# Nanobody replacements against cytosolic iron-sulfur assembly component 2A

A methionine on a helix of the target, cytosolic iron-sulfur assembly component 2A, offers its greasy side chain to the CDR1 and CDR2 loops of a nanobody. All structures and binding outcomes here are computed predictions, not measurements.

Target: MEDYEGTIYDIIRTIKDPEKPGSLEDLDVVYEEGVSVKTSENHRCNVEVKFRPTIKHCSLATLIGLCLHVKLQRTLPTTHKIRVFVKEGSHNTEDEVNKQINDKERIAAAMENPNIRKMVENCIKEPD

Starting nanobody: QVQLQESGGGLVQPGGSLRLSCAASGFPDGSYIDSWVRQAPGEGREWVSSIITHSTPPWYADSVKGRFTIARDNVKNTLYLLMDSLKSDDTAVYYCAKTSLDGLLDGLDYWGQGTQVTVSS

The predicted pose of the binder on its target:
Amino acid sequence: MEDYEGTIYDIIRTIKDPEKPGSLEDLDVVYEEGVSVKTSENHRCNVEVKFRPTIKHCSLATLIGLCLHVKLQRTLPTTHKIRVFVKEGSHNTEDEVNKQINDKERIAAAMENPNIRKMVENCIKEPD
Amino acid sequence: QVQLQESGGGLVQPGGSLRLSCAASGFPDGSYIDSWVRQAPGEGREWVSSIITHSTPPWYADSVKGRFTIARDNVKNTLYLLMDSLKSDDTAVYYCAKTSLDGLLDGLDYWGQGTQVTVSS
């Protein structure tokens, strides 16, 4: 597991922030220590990513979490279980946001919405 | 009840300009994606532009970038699309939409009834 956490971080660091100019790395929304990987006895790789939403527009935390989840789902093998969390203490309604962005059925339903999907895809597309 | 009402469509010559409006009423305070989506005859819906209600940079389809401007007047609760340098390819019914972000997976879309834009050569 040498630096697999760094590889996962490289996947998410260039995602555009939907609120401010810049990437999630540029704005300190994601950080290397927020990525953790554990292998379970069932040979599943459990990937957890913590992020810190931008302070002045906390209402977009759900959209940021959706972007993280979708990019990781598209990039990582289906044997990986992905969970995304708002960093504890960084958001007023973090428990509710965390529930939403880790609910696979809710994520799939959101991505069937063309307006949400287009916003997410603009954020997660590879930079030129 | 929540309502979206588009206006400002019409017939315009190539190279001309139009401003579309979308008046919103009855929406609770919250975070929304405000979007313009268009549909040409016999085609699927094409996303045009979006803005989030809290002062974020707007987003545009490549086909309209540099020609169209989305704006929101928070006092009038009205979304605008300023269309310049119109081309025949821009002929479509234009819809506004609001998508709530407060319940991501309850992601209810609200759509207007559309306004026709026709660019005749």

That methionine is target Met119. Numbering runs sequentially along each chain, without an antibody scheme.

## D102S

Q: Up, down or flat: how does D102S affect predicted binding?

A: Flat. In CDR3, aspartate and serine alike only graze target Gln100, so the charge seems dispensable. The starting design stays.

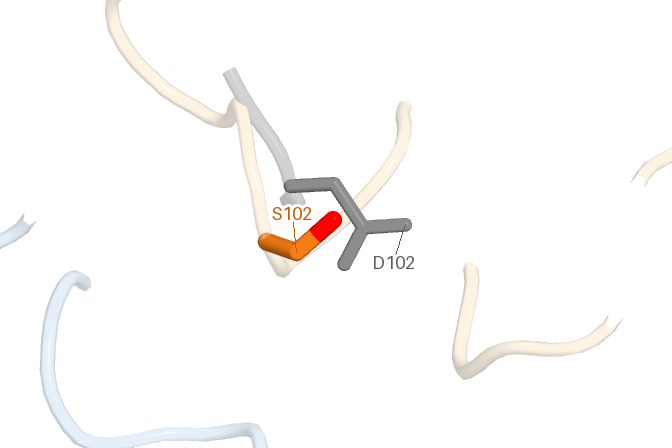
D102S, with the old side chain gray and the new one orange; target residues, blue in close-ups, are too distant to appear. In every panel, a dashed line is a polar contact in that particular model; the description keeps to bonds found in a majority of the models.

## T56G

Q: Does T56G gain or lose predicted affinity against the best design so far?

A: It gains greatly and is carried forward. In CDR2, Thr56 rests against target Glu19, whereas Gly56 only brushes Pro18 and Glu19. Contacts do not explain the gain; glycine may let the loop settle more comfortably.

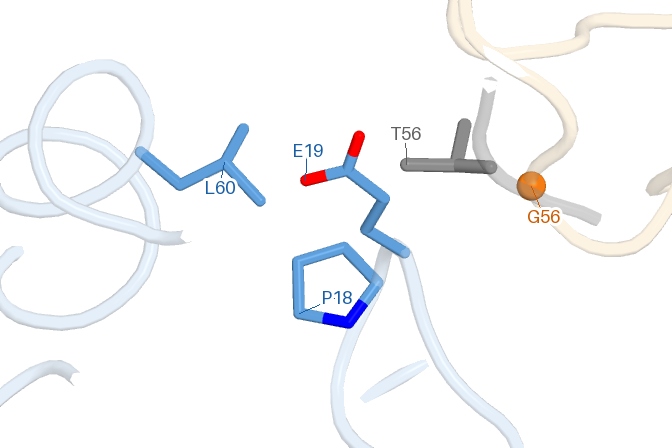
T56G beside target Pro18, Glu19 and Leu60.

## I33L, P57R and W59S

Q: What do I33L, P57R and W59S do to predicted affinity?

A: They lower it sharply and are dropped. Binder Ile33 and Trp59 normally cover target Met119 and its neighbors, while Pro57 meets target Pro18 and Glu19. The variant has no reliable placement. Losing tryptophan's broad ring could be costly, but its effect is not isolated.

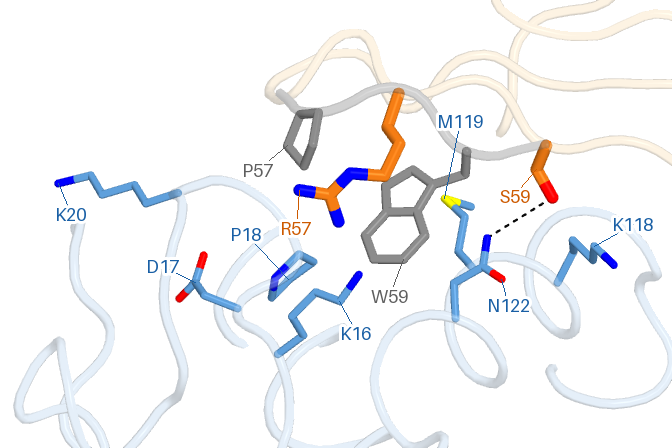
W59S and P57R near target Lys16, Pro18, Met119 and Asn122.

## P57R

Q: Does P57R alone send predicted binding up, down or nowhere?

A: Far down, so Pro57 stays. It lies against target Pro18 and Glu19, while the arginine variant cannot be placed confidently. With glycine just before it, proline may be needed to steady the loop.

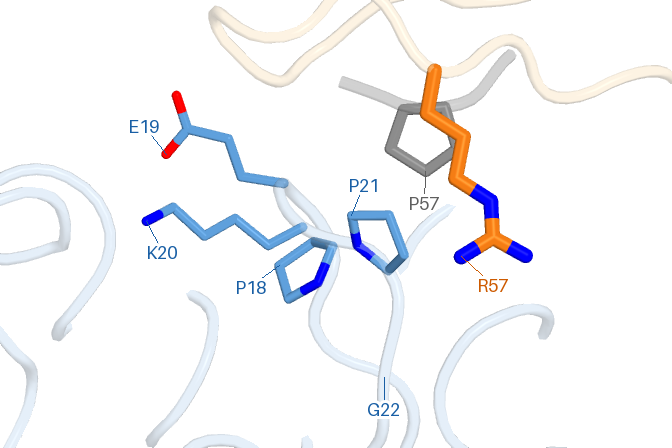
P57R, overlaid on the earlier pose, beside target Pro18 through Gly22.

## L104I, L105Y and D106T

Q: Is affinity predicted to be gained or lost with L104I, L105Y and D106T?

A: Neither, and they are not kept. In CDR3, residue 104 moves from target Thr62 to Leu63 and Ile116. Tyr105 keeps target Thr62 and Ala110, trading Leu66 for Gln100, Arg106 and Ile107. Binder Asp106's salt bridge to target Arg106 disappears, as does binder Ser31's hydrogen bond to target Ser59. New packing may offset these losses.

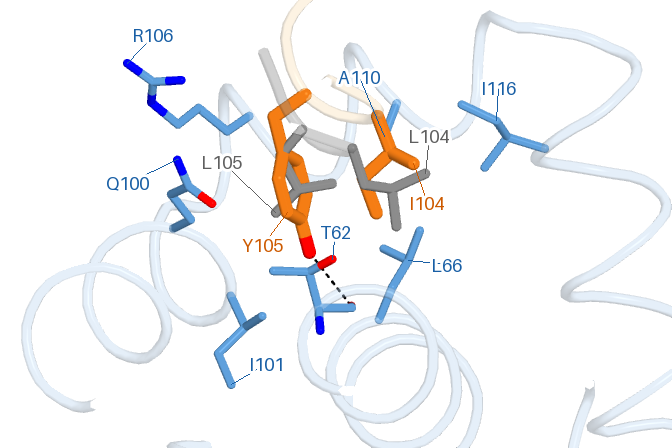
L105Y and L104I among target Thr62, Gln100, Arg106 and Ile116.

## L105Q

Q: What does L105Q do to modelled affinity?

A: It lowers it greatly. Leu105 nestles against target Thr62, Leu66 and Ala110, but glutamine hardly reaches Arg106. Binder Leu104 gains contact with target Ala110 and a backbone hydrogen bond to Gln100, while binder Ser31 loses its bond. This patch seems to prefer a large hydrophobic group, and leucine stays.

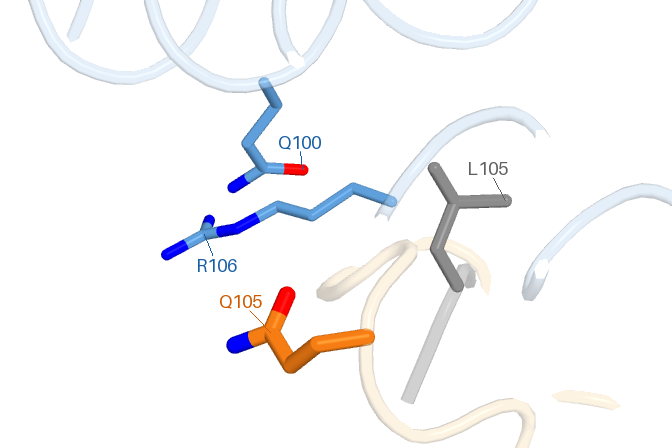
L105Q near target Gln100 and Arg106, with the old binder overlaid on the new pose.

## T99N, L104Q and D109G

Q: Up, down or flat: where does predicted binding go with T99N, L104Q and D109G?

A: Far down, and all are discarded. Beforehand, binder Thr99 touches target Ile116, Leu104 touches target Thr62, and Asp109 hydrogen-bonds to target Asn113. No dependable complex emerges afterward. Polar amides may suit these packing positions poorly, though the causes cannot be separated.

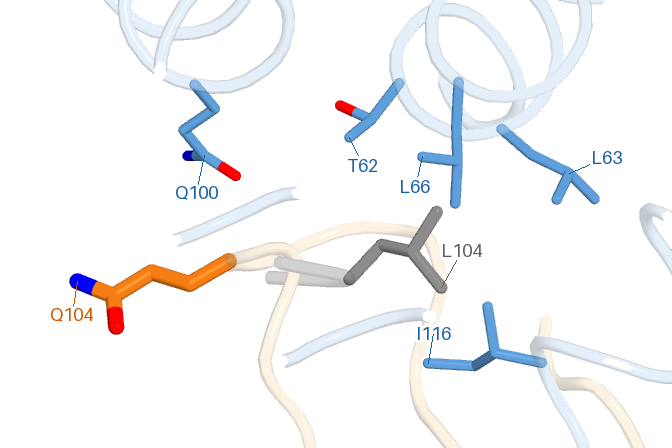
L104Q, overlaid on the earlier pose, near target Thr62, Leu63 and Ile116.

## S35E, H54N and D102Y

Q: Does the S35E, H54N and D102Y variant gain or lose computed affinity?

A: It loses heavily and is set aside. The original residues only skim target Asn115, Glu19 and Ser59, respectively, and the variant's position is uncertain. Such light contacts leave the loss unexplained.

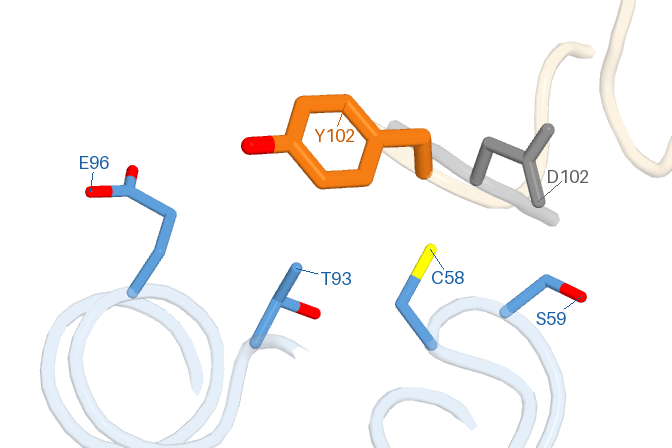
D102Y near target Cys58, Ser59, Thr93 and Glu96.

## G56P, D102M and L105V

Q: What do G56P, D102M and L105V do to expected affinity?

A: They lower it steeply and are not kept. Binder Gly56 and Asp102 scarcely meet the target, while Leu105 sits against target Thr62, Leu66 and Ala110. The variant yields no trustworthy pose. Proline may restrict CDR2, or valine may be too short to fill leucine's place.

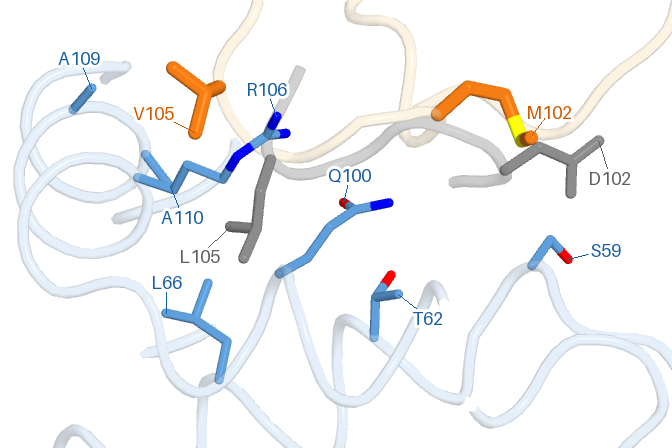
L105V and D102M near target Ser59, Thr62, Leu66 and Ala110.

## D109S

Q: Up, down or flat: how does D109S affect modelled binding?

A: Up, and it is carried forward. In CDR3, Asp109 hydrogen-bonds to target Asn113; serine bonds to both Asn113 and Asn115. A small neutral hydroxyl may fit these amides better. The gain comes although binder Ser31 loses its bond to target Ser59 and Leu105 leaves target Ala110.

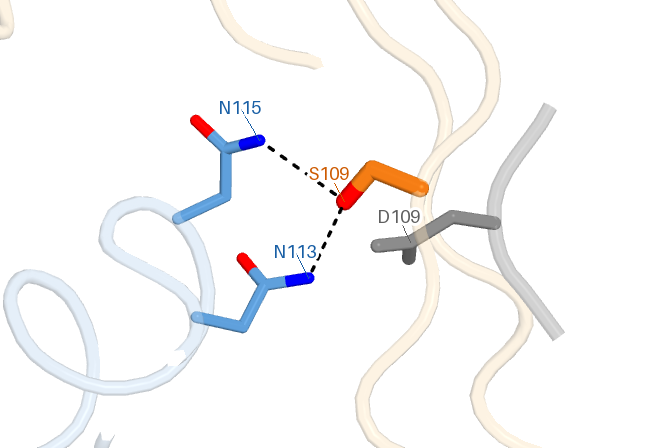
D109S beside target Asn113 and Asn115.

## G107H

Q: Could you tell me whether G107H gains or loses predicted affinity?

A: It loses affinity, so glycine stays. This CDR3 position keeps its backbone hydrogen bond to target Asn113, and histidine adds contact with Ile116. The loop may adopt a shape easier for glycine, at a cost to histidine that extra contact cannot repay.

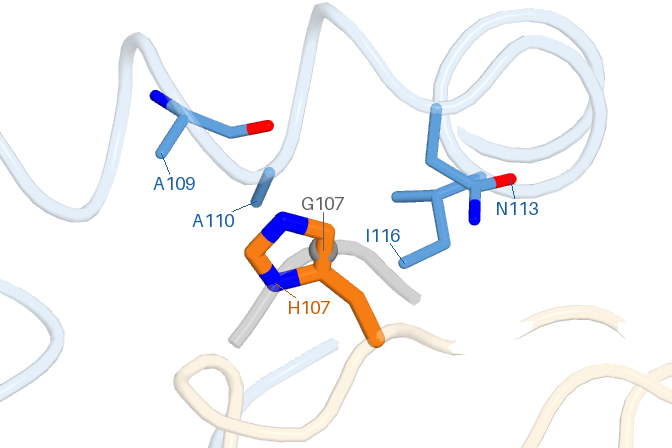
G107H near target Ala110, Asn113 and Ile116.

## S55G, G56T and P57R

Q: What do S55G, G56T and P57R do to predicted affinity?

A: They raise it, and all are carried forward. Residue 55 still only grazes target Glu19, but Thr56 and Arg57 now form backbone-to-backbone hydrogen bonds with it. Where Pro57 leaned on target Pro18, Glu19 and Lys20, arginine lies along Lys16, Lys20 and Pro21 and bonds to the backbone of Asp17, Lys20 and Gly22. Binder Trp59 also gains packing and a hydrogen bond at target Pro18.

Arginine's hydrogen-bond donors suit exposed backbone carbonyls. Since P57R alone is strongly unfavorable, moving the glycine to position 55 may be what lets it fit.

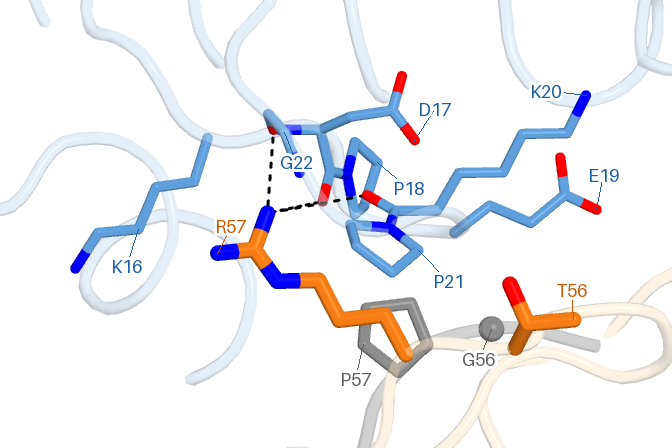
P57R and G56T along target Lys16 through Gly22.

## H54N

Q: Is predicted binding up, down or flat with H54N?

A: Flat, and His54 stays. Either side chain at this CDR2 position makes only glancing contact with target Glu19, suggesting that it contributes little.

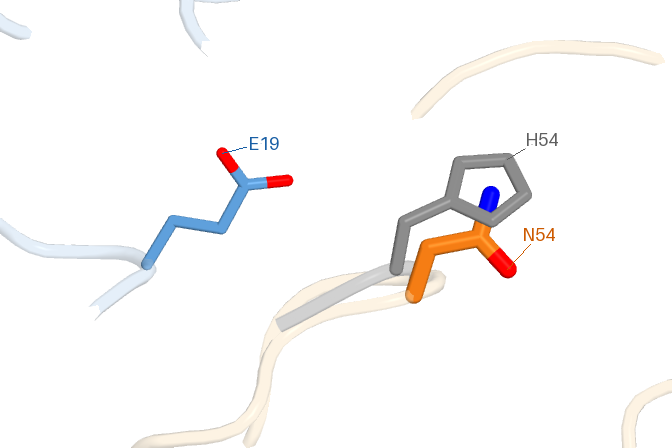
H54N beside target Glu19.

## R57S, D106E and G107P

Q: Do R57S, D106E and G107P gain or lose modelled affinity against the best design so far?

A: They lose a great deal and are dropped. Ser57 lacks arginine's hydrogen bonds to the target loop, and Glu106 fails to keep the salt bridge to target Arg106. Pro107 touches target Ala110, Asn113 and Ile116 but, lacking a backbone NH, cannot donate a hydrogen bond; the bond to Asn113 is gone. Binder Trp59 also releases target Pro18, and Trp111 leaves target Asn115. Any of these losses could contribute.

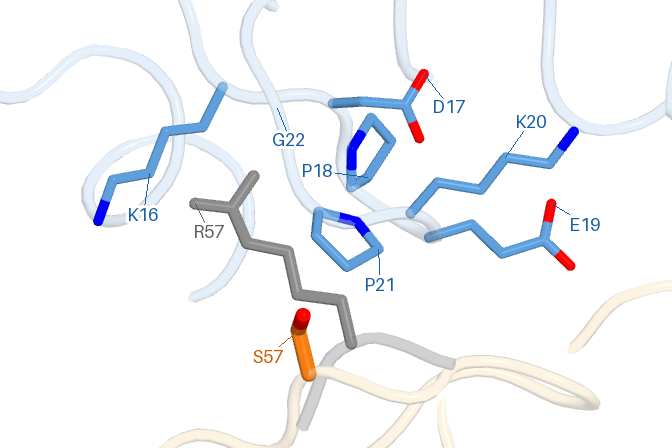
R57S beside target Lys16 through Gly22.

## I52H, A97L and L105V

Q: What do I52H, A97L and L105V do to computed affinity?

A: They lower it greatly and are discarded. Binder Ile52 sits among target Pro18, Glu19, Leu60 and Met119; Ala97 just brushes target Asn115; and Leu105 meets target Thr62, Gln100, Ile101 and Arg106. The variant finds no convincing placement. Polar histidine may suit isoleucine's largely greasy surroundings poorly, but the other replacements could share the blame.

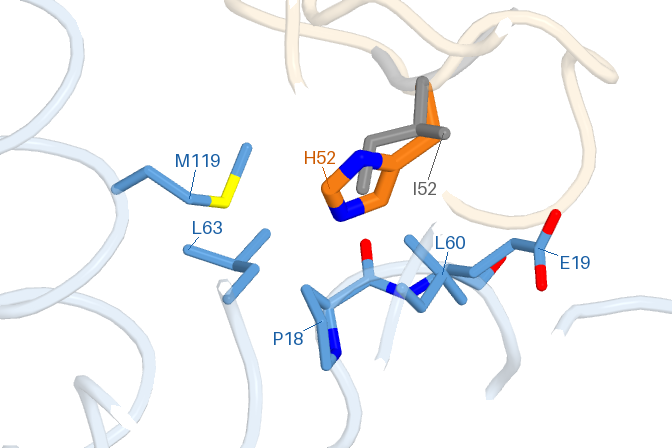
I52H, overlaid on the earlier pose, among target Pro18, Leu60 and Met119.

## What the target wants

The best design overall differs from the start by S55G, P57R and D109S. It is predicted to bind far better, with a confidently modelled interface.

Final nanobody: QVQLQESGGGLVQPGGSLRLSCAASGFPDGSYIDSWVRQAPGEGREWVSSIITHGTRPWYADSVKGRFTIARDNVKNTLYLLMDSLKSDDTAVYYCAKTSLDGLLDGLSYWGQGTQVTVSS

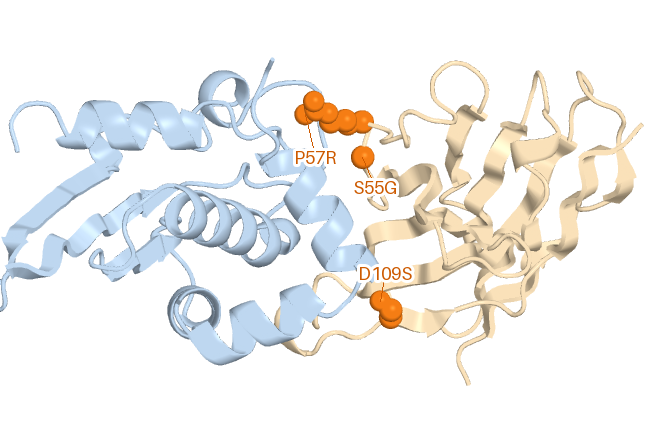
The final complex, with the target pale blue, the binder pale orange and side chains that differ from the start as orange spheres.

The predictions favor hydrophobic cover for the target's helices: binder Ile33, Ile52 and Trp59 around target Met119, and binder Leu104 and Leu105 near target Thr62. Position 105 appears to need a large, mostly nonpolar side chain, with tyrosine tolerated in one combination.

Around this core, they favor polar partners. Binder Arg57, preceded by Gly55 and Thr56, bonds to the backbone of the target loop around Glu19. Binder Gly107 and the small Ser109 engage target Asn113. Binder Asp106 pairs with target Arg106, though that bridge seems replaceable.

The predictions argue against glutamine at binder position 105, histidine in place of Gly107, and arginine at 57 without its accompanying loop changes. Combinations that shrink the core side chains or make them polar also fare badly, while the single replacements at the lightly engaged positions 54 and 102 change little.